# Designing a minibinder for an HsdR N-terminal domain-containing protein

The target is a type I restriction enzyme HsdR N-terminal domain-containing protein from a Saprospiraceae bacterium.

Target sequence: MNLEKYFTFLKRNEGKIFDPIRKKWFIETKEEIVRQLMLHYLIYELKYGSGRIAVEKRIKLGNTIKRFDIVIYDLHIQPMILIECKSYTLDIKESAIYQIARYNITLKAPYLCITNGLIQNCAYINFTDMKIEKIDSLPYCISG

Starting binder: SLEELRKELLALAEEFEAELKKHGEKEILKIVKEIVEEAMANPKLYKKAKMIMQIIFDDFKKKNQ

Computed backbone of the complex, before any changes:
């Protein structure tokens, strides 16, 4: 899935890009562009309310702190989707989804995604069956 | 017990690392070592770390049969 169609909706000024979740301007790196494209996709196509989305959330993992690119929470305030954003100049390796799966030691989010804005590598973890499955797209927000 | 979970996690990790080395999978090997390191820093994570390790290992084996 190519997120380029959202590029014209990004708020950009003088080498900075606005994040509507964090409500701040950030330096417009290639990775930040991809993060903002992904946020627009989540909000406007998949219909997740901004209150369900955390961006660059810092979580203590043992003796270290991990900053998660995007986390989407369900209606019970549990992590549902973990998203890693890479520069659009980087390839997405098949094994990269395992790095995102590692974060579930702390978060237990069933949906995983890594994107460079041009392609998405998405997976679903079934914790009951202890399996990870490749999926074609992330779920739309369901009222509930 | 926590000690049983710790032993099970380390045994699983050792088995997975051996398989990864046979396939030359340096990136996944790093991920496995990070999972172990993270769990060793916090025993409350042993069960979750073992679960995630097993999920990844089974998927890797399936794809590399």
């Amino acid at each position: 899935m190519n997120l380029e169609k959202y590029f014209t909706f990004l708020k950009r000024n003088e080498g900075k890009i606005f994040d509507p979740i964090r409500k701040k301007w950030f330096i417009e790196t290639k990775e930040e562009i991809v993060r903002q494209l992904m946020l627009h996709y989540l909000i406007y196509e998949l219909k997740y309310g901004s209150g369900r989305i955390a961006v660059e959330k810092r979580i203590k993992l043992g003796n270290t702190i991990k900053r998660f690119d995007i986390v989407i929470y369900d209606l019970h305030i549990q992590p549902m989707i973990l998203i890693e954003c890479k520069s659009y100049t980087l390839d997405i390796k098949e094994s990269a989804i395992y790095q995102i799966a590692r974060y579930n030691i702390t978060l237990k989010a069933p949906y995983l995604c890594i994107t460079n804005g041009l392609i998405q590598n998405c997976a679903y973890i079934n914790f009951t069956d202890m399996k990870i499955e490749k999926i074609d797209s992330l779920p739309y927000c369901i009222s509930g | 017990s926590l000690e049983e979970l710790r032993k099970e996690l380390l045994a699983l990790a050792e088995e997975f690392e051996a398989e990864l080395k046979k396939h030359g999978e340096k990136e996944i090997l790093k991920i496995v070592k990070e999972i172990v390191e993270e769990a060793m820093a916090n025993p409350k994570l042993y069960k979750k770390a073992k679960m995630i390790m097993q999920i990844i290992f089974d998927d890797f084996k399936k794809k590399n049969q």

Every structure and outcome here comes from computational predictions judged at the binding interface, and none is measured.

## E38P and A49M

Is the binder weaker or stronger with E38P and A49M?

Prediction: Much weaker. Binder Glu38 forms a salt bridge with target Arg102, which proline cannot keep, and proline may also distort the second helix. Binder Glu34 loses its hydrogen bond to target Gln99, while Met49 rests against target Ile105 as alanine does.

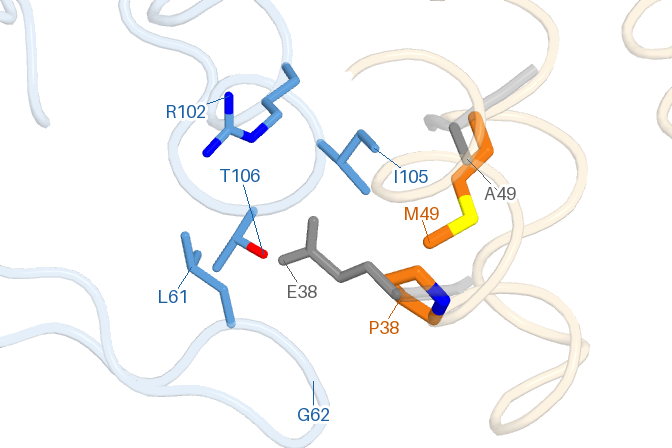
E38P and A49M near target Arg102 and Ile105, with old side chains gray, new ones orange and target residues blue. Here and below, any dashes link polar atoms that lie close in one sampled model; the text counts only contacts that most of the models share.

## E27D and I31W

What do E27D and I31W do to target engagement?

Prediction: Probably weaker engagement. Binder Asp27 keeps the salt bridge to target Lys93, and Trp31 adds a hydrogen bond to the backbone of target Tyr98. However, the binder's hydrogen bonds from Glu34 and Phe60 disappear, so the large ring may be unsettling its surroundings.

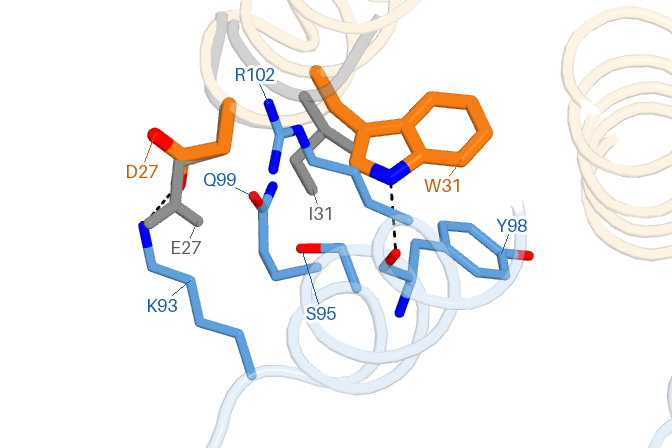
I31W and E27D with target Lys93, Tyr98, Gln99 and Arg102.

## E34R and M51F

Are E34R and M51F beneficial, detrimental or neutral?

Prediction: Detrimental. Binder Glu34 bonds to target Gln99 and Arg102. Arginine gives up both bonds and sets one positive charge beside another, a likely penalty. Binder Phe51 keeps methionine's partners, target Phe127 and Met130.

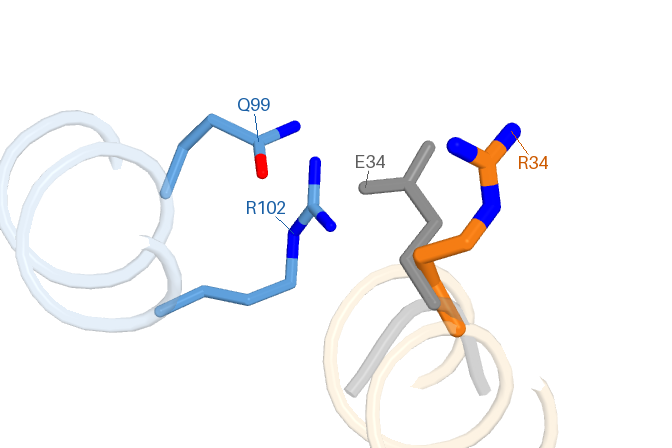
E34R beside target Gln99 and Arg102.

## E27Y and Q54L

Could E27Y and Q54L cost the binder some of its grip?

Prediction: Yes, the grip loosens. Binder Tyr27 lies against target Lys93, Ser95 and Ala96, but the added contact may not repay the lost salt bridge. Binder Leu54 touches target Met130 just as glutamine does.

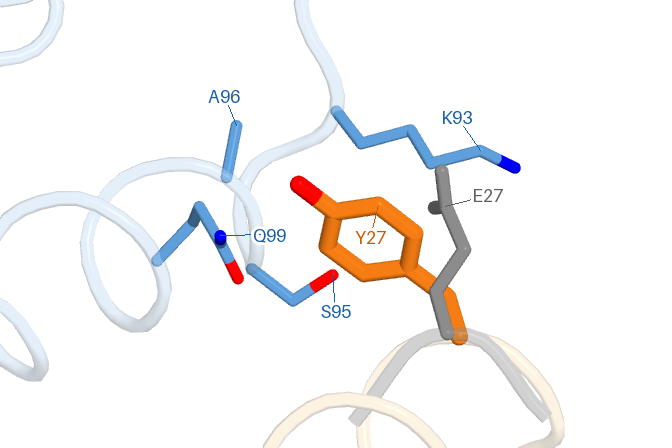
E27Y with target Lys93, Ser95 and Ala96.

## I31Q and E34D

Does the candidate with I31Q and E34D bind more tightly than the current lead, still the starting design?

Prediction: No, binding is much weaker. Binder Ile31 fits against target Tyr98, Gln99 and Arg102, whereas polar glutamine meets only Gln99. The shorter binder Asp34 keeps the Arg102 salt bridge but loses the Gln99 hydrogen bond. Either loss could matter.

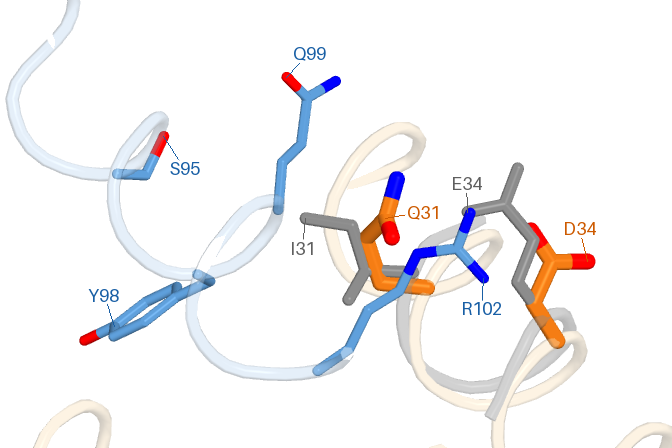
I31Q and E34D with target Tyr98, Gln99 and Arg102.

## I31Q and I52S

Weaker or stronger with I31Q and I52S?

Prediction: Much weaker. In the current lead, binder Ile31 covers target Tyr98 and Ile52 sits against target Asn104 and Ile105. Making both polar probably removes important hydrophobic packing, but the modelled placement is too uncertain to reveal new contacts.

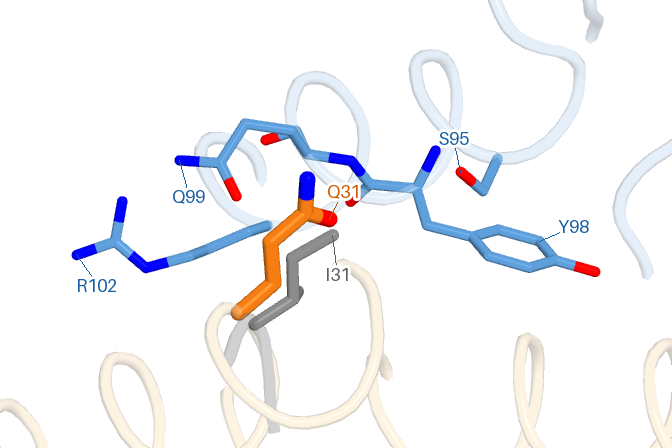
I31Q near target Tyr98, Gln99 and Arg102, with the candidate laid onto the earlier design's pose.

## E27I and M51F

How do E27I and M51F affect engagement?

Prediction: Probably much weaker engagement. Binder Ile27 touches target Lys93 but cannot pair with its charge, and the hydrogen bonds from binder Glu34 and Phe60 vanish. Phe51 again keeps its neighbors. Both candidates with an uncharged residue at 27 fare poorly, suggesting that the acid matters.

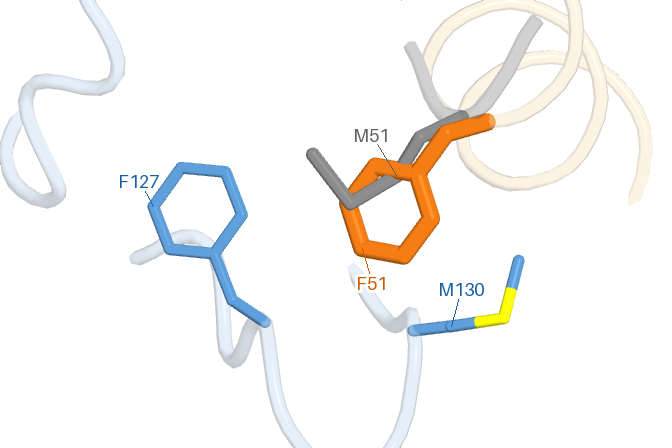
M51F against target Phe127 and Met130.

## E38P and I56Y

Which label suits E38P with I56Y: beneficial, detrimental or neutral?

Prediction: Strongly detrimental. Proline again removes an acid that pairs with target Arg102, and tyrosine adds bulk where binder Ile56 meets target Tyr98 and Ala101. No reliable bound arrangement emerges, so these explanations remain tentative.

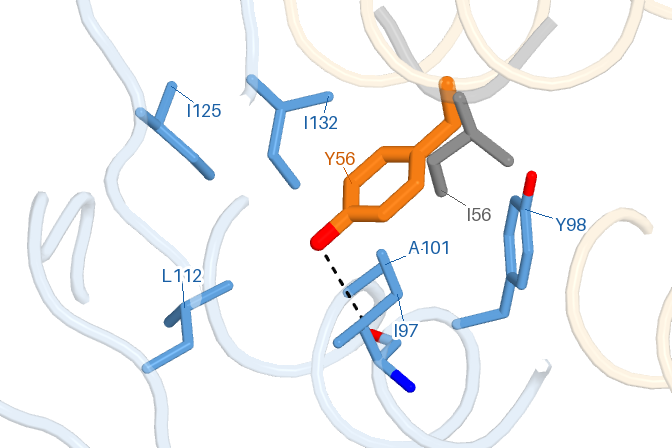
I56Y among target Ile97, Tyr98, Ala101 and Ile132.

## E27D and D58N

Could E27D and D58N loosen the grip?

Prediction: No, the grip tightens. Binder Asp27 preserves the salt bridge to target Lys93. Binder Asp58 has no stable partner, but asparagine, whose amide can donate a hydrogen bond, engages the backbone of target Met130. Binder Ile55 also gains target Ile125 and Phe127. The new bond plausibly helps, though neither change is tested alone. Both carry forward into the current lead.

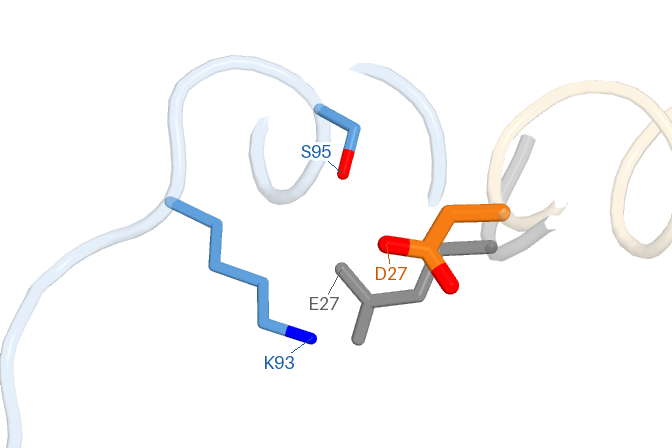
E27D near target Lys93 and Ser95.

## I31L and I55W

Do I31L and I55W give tighter binding than the current lead?

Prediction: No, binding is much weaker. Binder Leu31 keeps isoleucine's partners. Binder Trp55, however, leaves target Ile125, Phe127 and Met130 for a site including Ile97, Tyr98 and Ala101, and the bond from binder Asn58 breaks. The ring seems too bulky for the original fit.

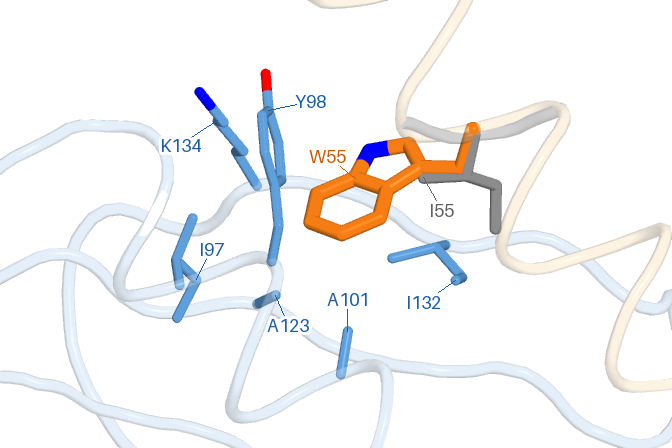
I55W near target Ile97, Tyr98, Ala101 and Ile132, with the old binder laid onto the new pose.

## I56Y and F60I

Is binding weaker or stronger with I56Y and F60I?

Prediction: Much weaker. Binder Tyr56 adds hydrogen bonding to the target backbone at Tyr98 and Arg102, while position 60 only grazes Tyr98 before and after. Binder Ile55 loses target Ile125, which hints at crowding, but the contacts do not fully explain the drop.

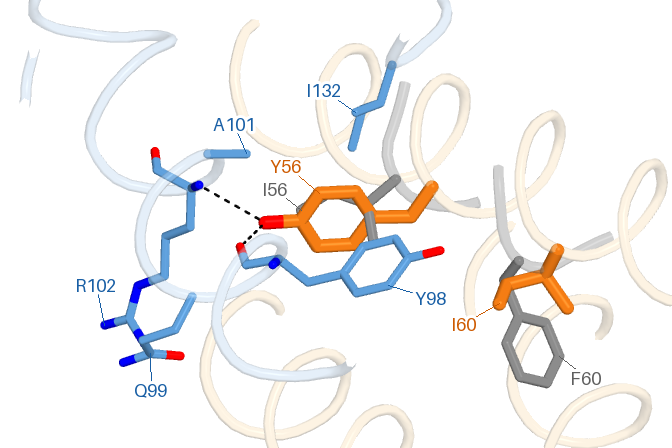
I56Y and F60I with target Tyr98, Ala101, Arg102 and Ile132.

## E34Q and E38D

What follows for engagement from E34Q and E38D?

Prediction: Probably much stronger engagement. Binder Gln34 trades a salt bridge for hydrogen bonds to both target Gln99 and Arg102. Binder Asp38 keeps its Arg102 salt bridge and adds contact with target Leu61. Binder Ala41 now meets target Gly62, and Ile52 meets Ala101, suggesting that the shorter acid allows a closer fit. Both changes join the current lead.

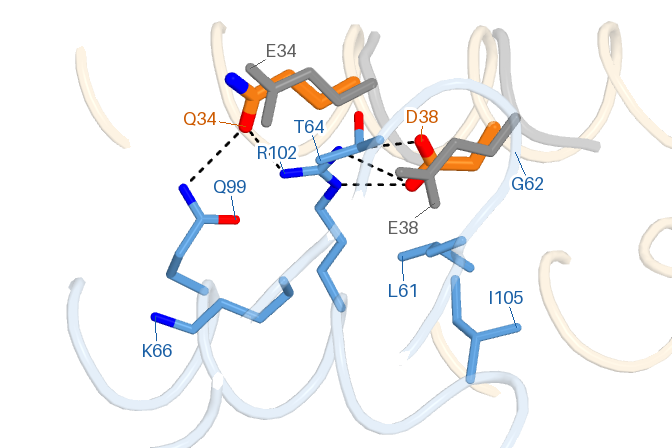
E38D and E34Q with target Leu61, Gly62, Gln99 and Arg102.

## I56M and N58I

Beneficial, detrimental or neutral: where do I56M and N58I fall?

Prediction: Detrimental. Binder Met56 keeps target Tyr98 but loses Ala101. Binder Ile58 has no side-chain donor for the backbone of target Met130 and only brushes that residue. Both losses may contribute.

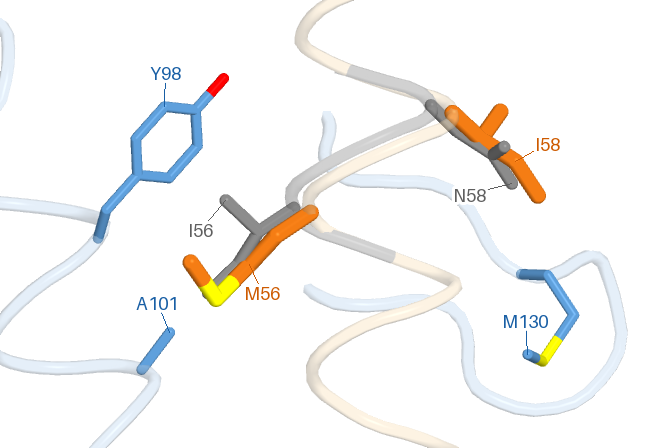
I56M and N58I with target Tyr98, Ala101 and Met130.

## I28M and N58L

Might I28M and N58L cost some grip?

Prediction: Yes, the grip loosens greatly. Binder Met28 stays against target Tyr98, but Leu58 forfeits the hydrogen bond to target Met130. Binder Ile55 and Ile56 also lose some packing. This again suggests that position 58 needs a polar group.

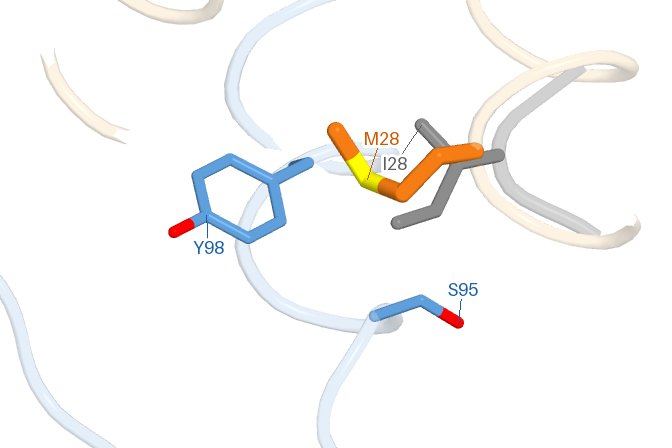
I28M beside target Ser95 and Tyr98.

## D38S and M51Y

Does the candidate with D38S and M51Y bind more tightly than the current lead?

Prediction: No, binding is much weaker. Binder Ser38 loses both the salt bridge to target Arg102 and the contact with Leu61. Binder Tyr51 gains a hydrogen bond to the backbone of target Phe127 but leaves Lys108. The missing acid is a likely cause, although phenylalanine at 51 also appears only in poorer candidates.

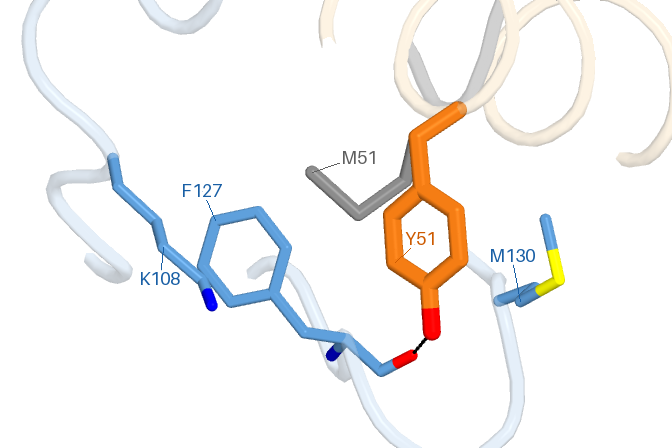
M51Y with target Lys108, Phe127 and Met130.

## N42D and K48D

Weaker or stronger with N42D and K48D?

Prediction: Stronger. Binder Lys48 lies against target Ile105, whereas aspartate forms a salt bridge with target Lys108. Binder Asp42, in a loop, goes from no lasting contact to faint contact with target Gly62. The new charge pair is the likelier explanation, and both changes enter the current lead.

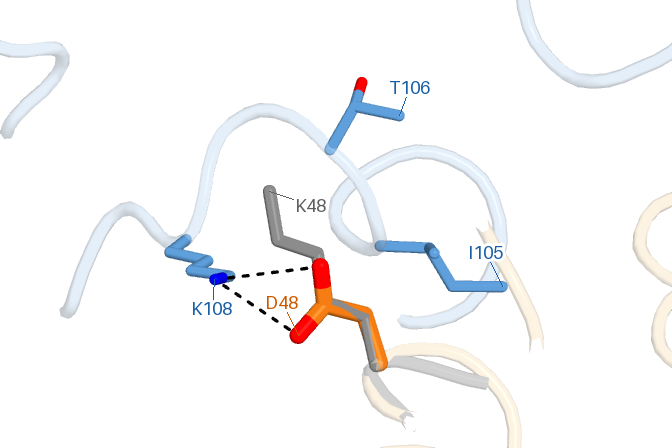
K48D near target Ile105, Thr106 and Lys108.

## I28V and Q34E

What consequence do I28V and Q34E have for engagement?

Prediction: Probably little change. Binder Val28 still touches target Tyr98. Binder Glu34 keeps the hydrogen bond to target Gln99 and regains a salt bridge with Arg102. Glutamate and glutamine both appear workable, hinting that Asp38 accounts for more of the earlier gain. The current lead stays.

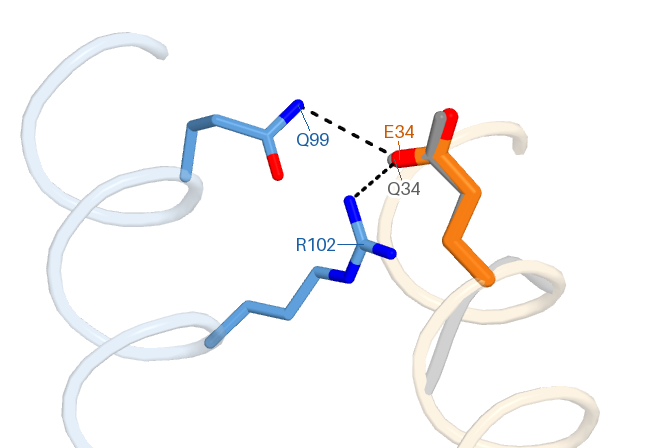
Q34E beside target Gln99 and Arg102.

## D38R and D48E

Are D38R and D48E beneficial, detrimental or neutral?

Prediction: Strongly detrimental. Binder Glu48 preserves the salt bridge to target Lys108, but Arg38 cannot pair with target Arg102 and only skims Leu61, Gly62 and Thr106. Binder Gln34 also loses its bond to target Gln99. The charge reversal is the likelier cause.

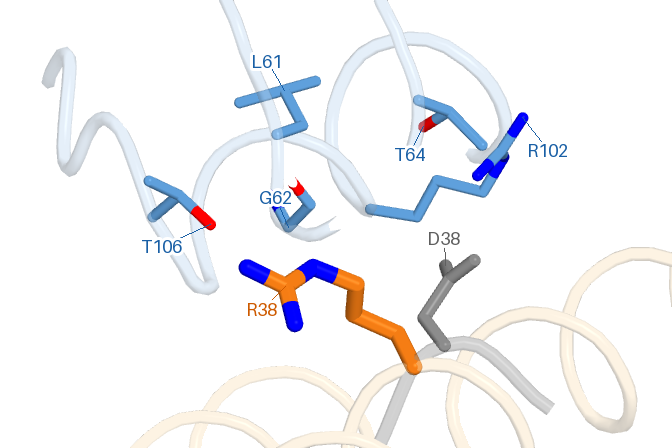
D38R with target Leu61, Gly62, Arg102 and Thr106.

## What the target wants

The best design carries E27D, E34Q, E38D, N42D, K48D and D58N. It has a confidently modelled interface and is predicted to bind much more strongly than the start.

Final binder: SLEELRKELLALAEEFEAELKKHGEKDILKIVKQIVEDAMADPKLYKDAKMIMQIIFNDFKKKNQ

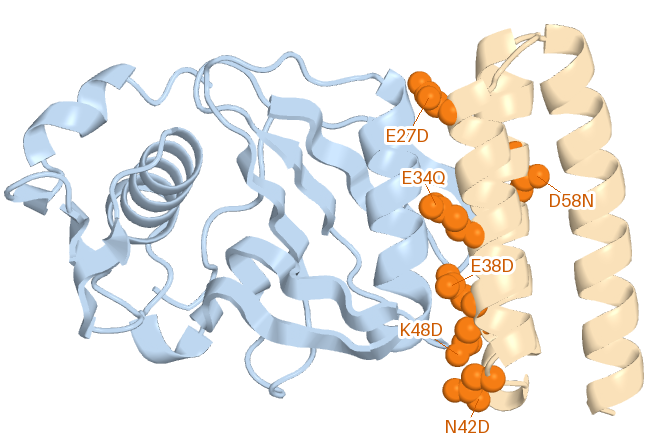
The final complex, with the target pale blue, the binder pale orange and side chains that differ from the start as orange spheres.

The predictions favor acids at binder positions 27, 38 and 48, facing target Lys93, Arg102 and Lys108. Every candidate without an acid at 38 fares much worse. Position 34 suits glutamine or glutamate, long enough to reach target Gln99 and Arg102, and position 58 suits asparagine, which bonds to the target's Met130 backbone.

They also favor a hydrophobic center of moderate size. Binder Ile28, Ile31, Ile35, Ile52 and Ile56 cover the target helix around Tyr98, Ala101 and Ile105, with binder Asp59 hydrogen-bonded to Tyr98. Binder Met51 and Ile55 cover the target patch around Phe127 and Met130.

The changes to avoid, as predicted, are arginine at binder positions 34 or 38, proline at 38, polar residues at 31 or 52, hydrophobic residues at 27 or 58, and aromatic rings at 31, 51, 55 or 56. Because all changes come in pairs, each individual preference remains an inference.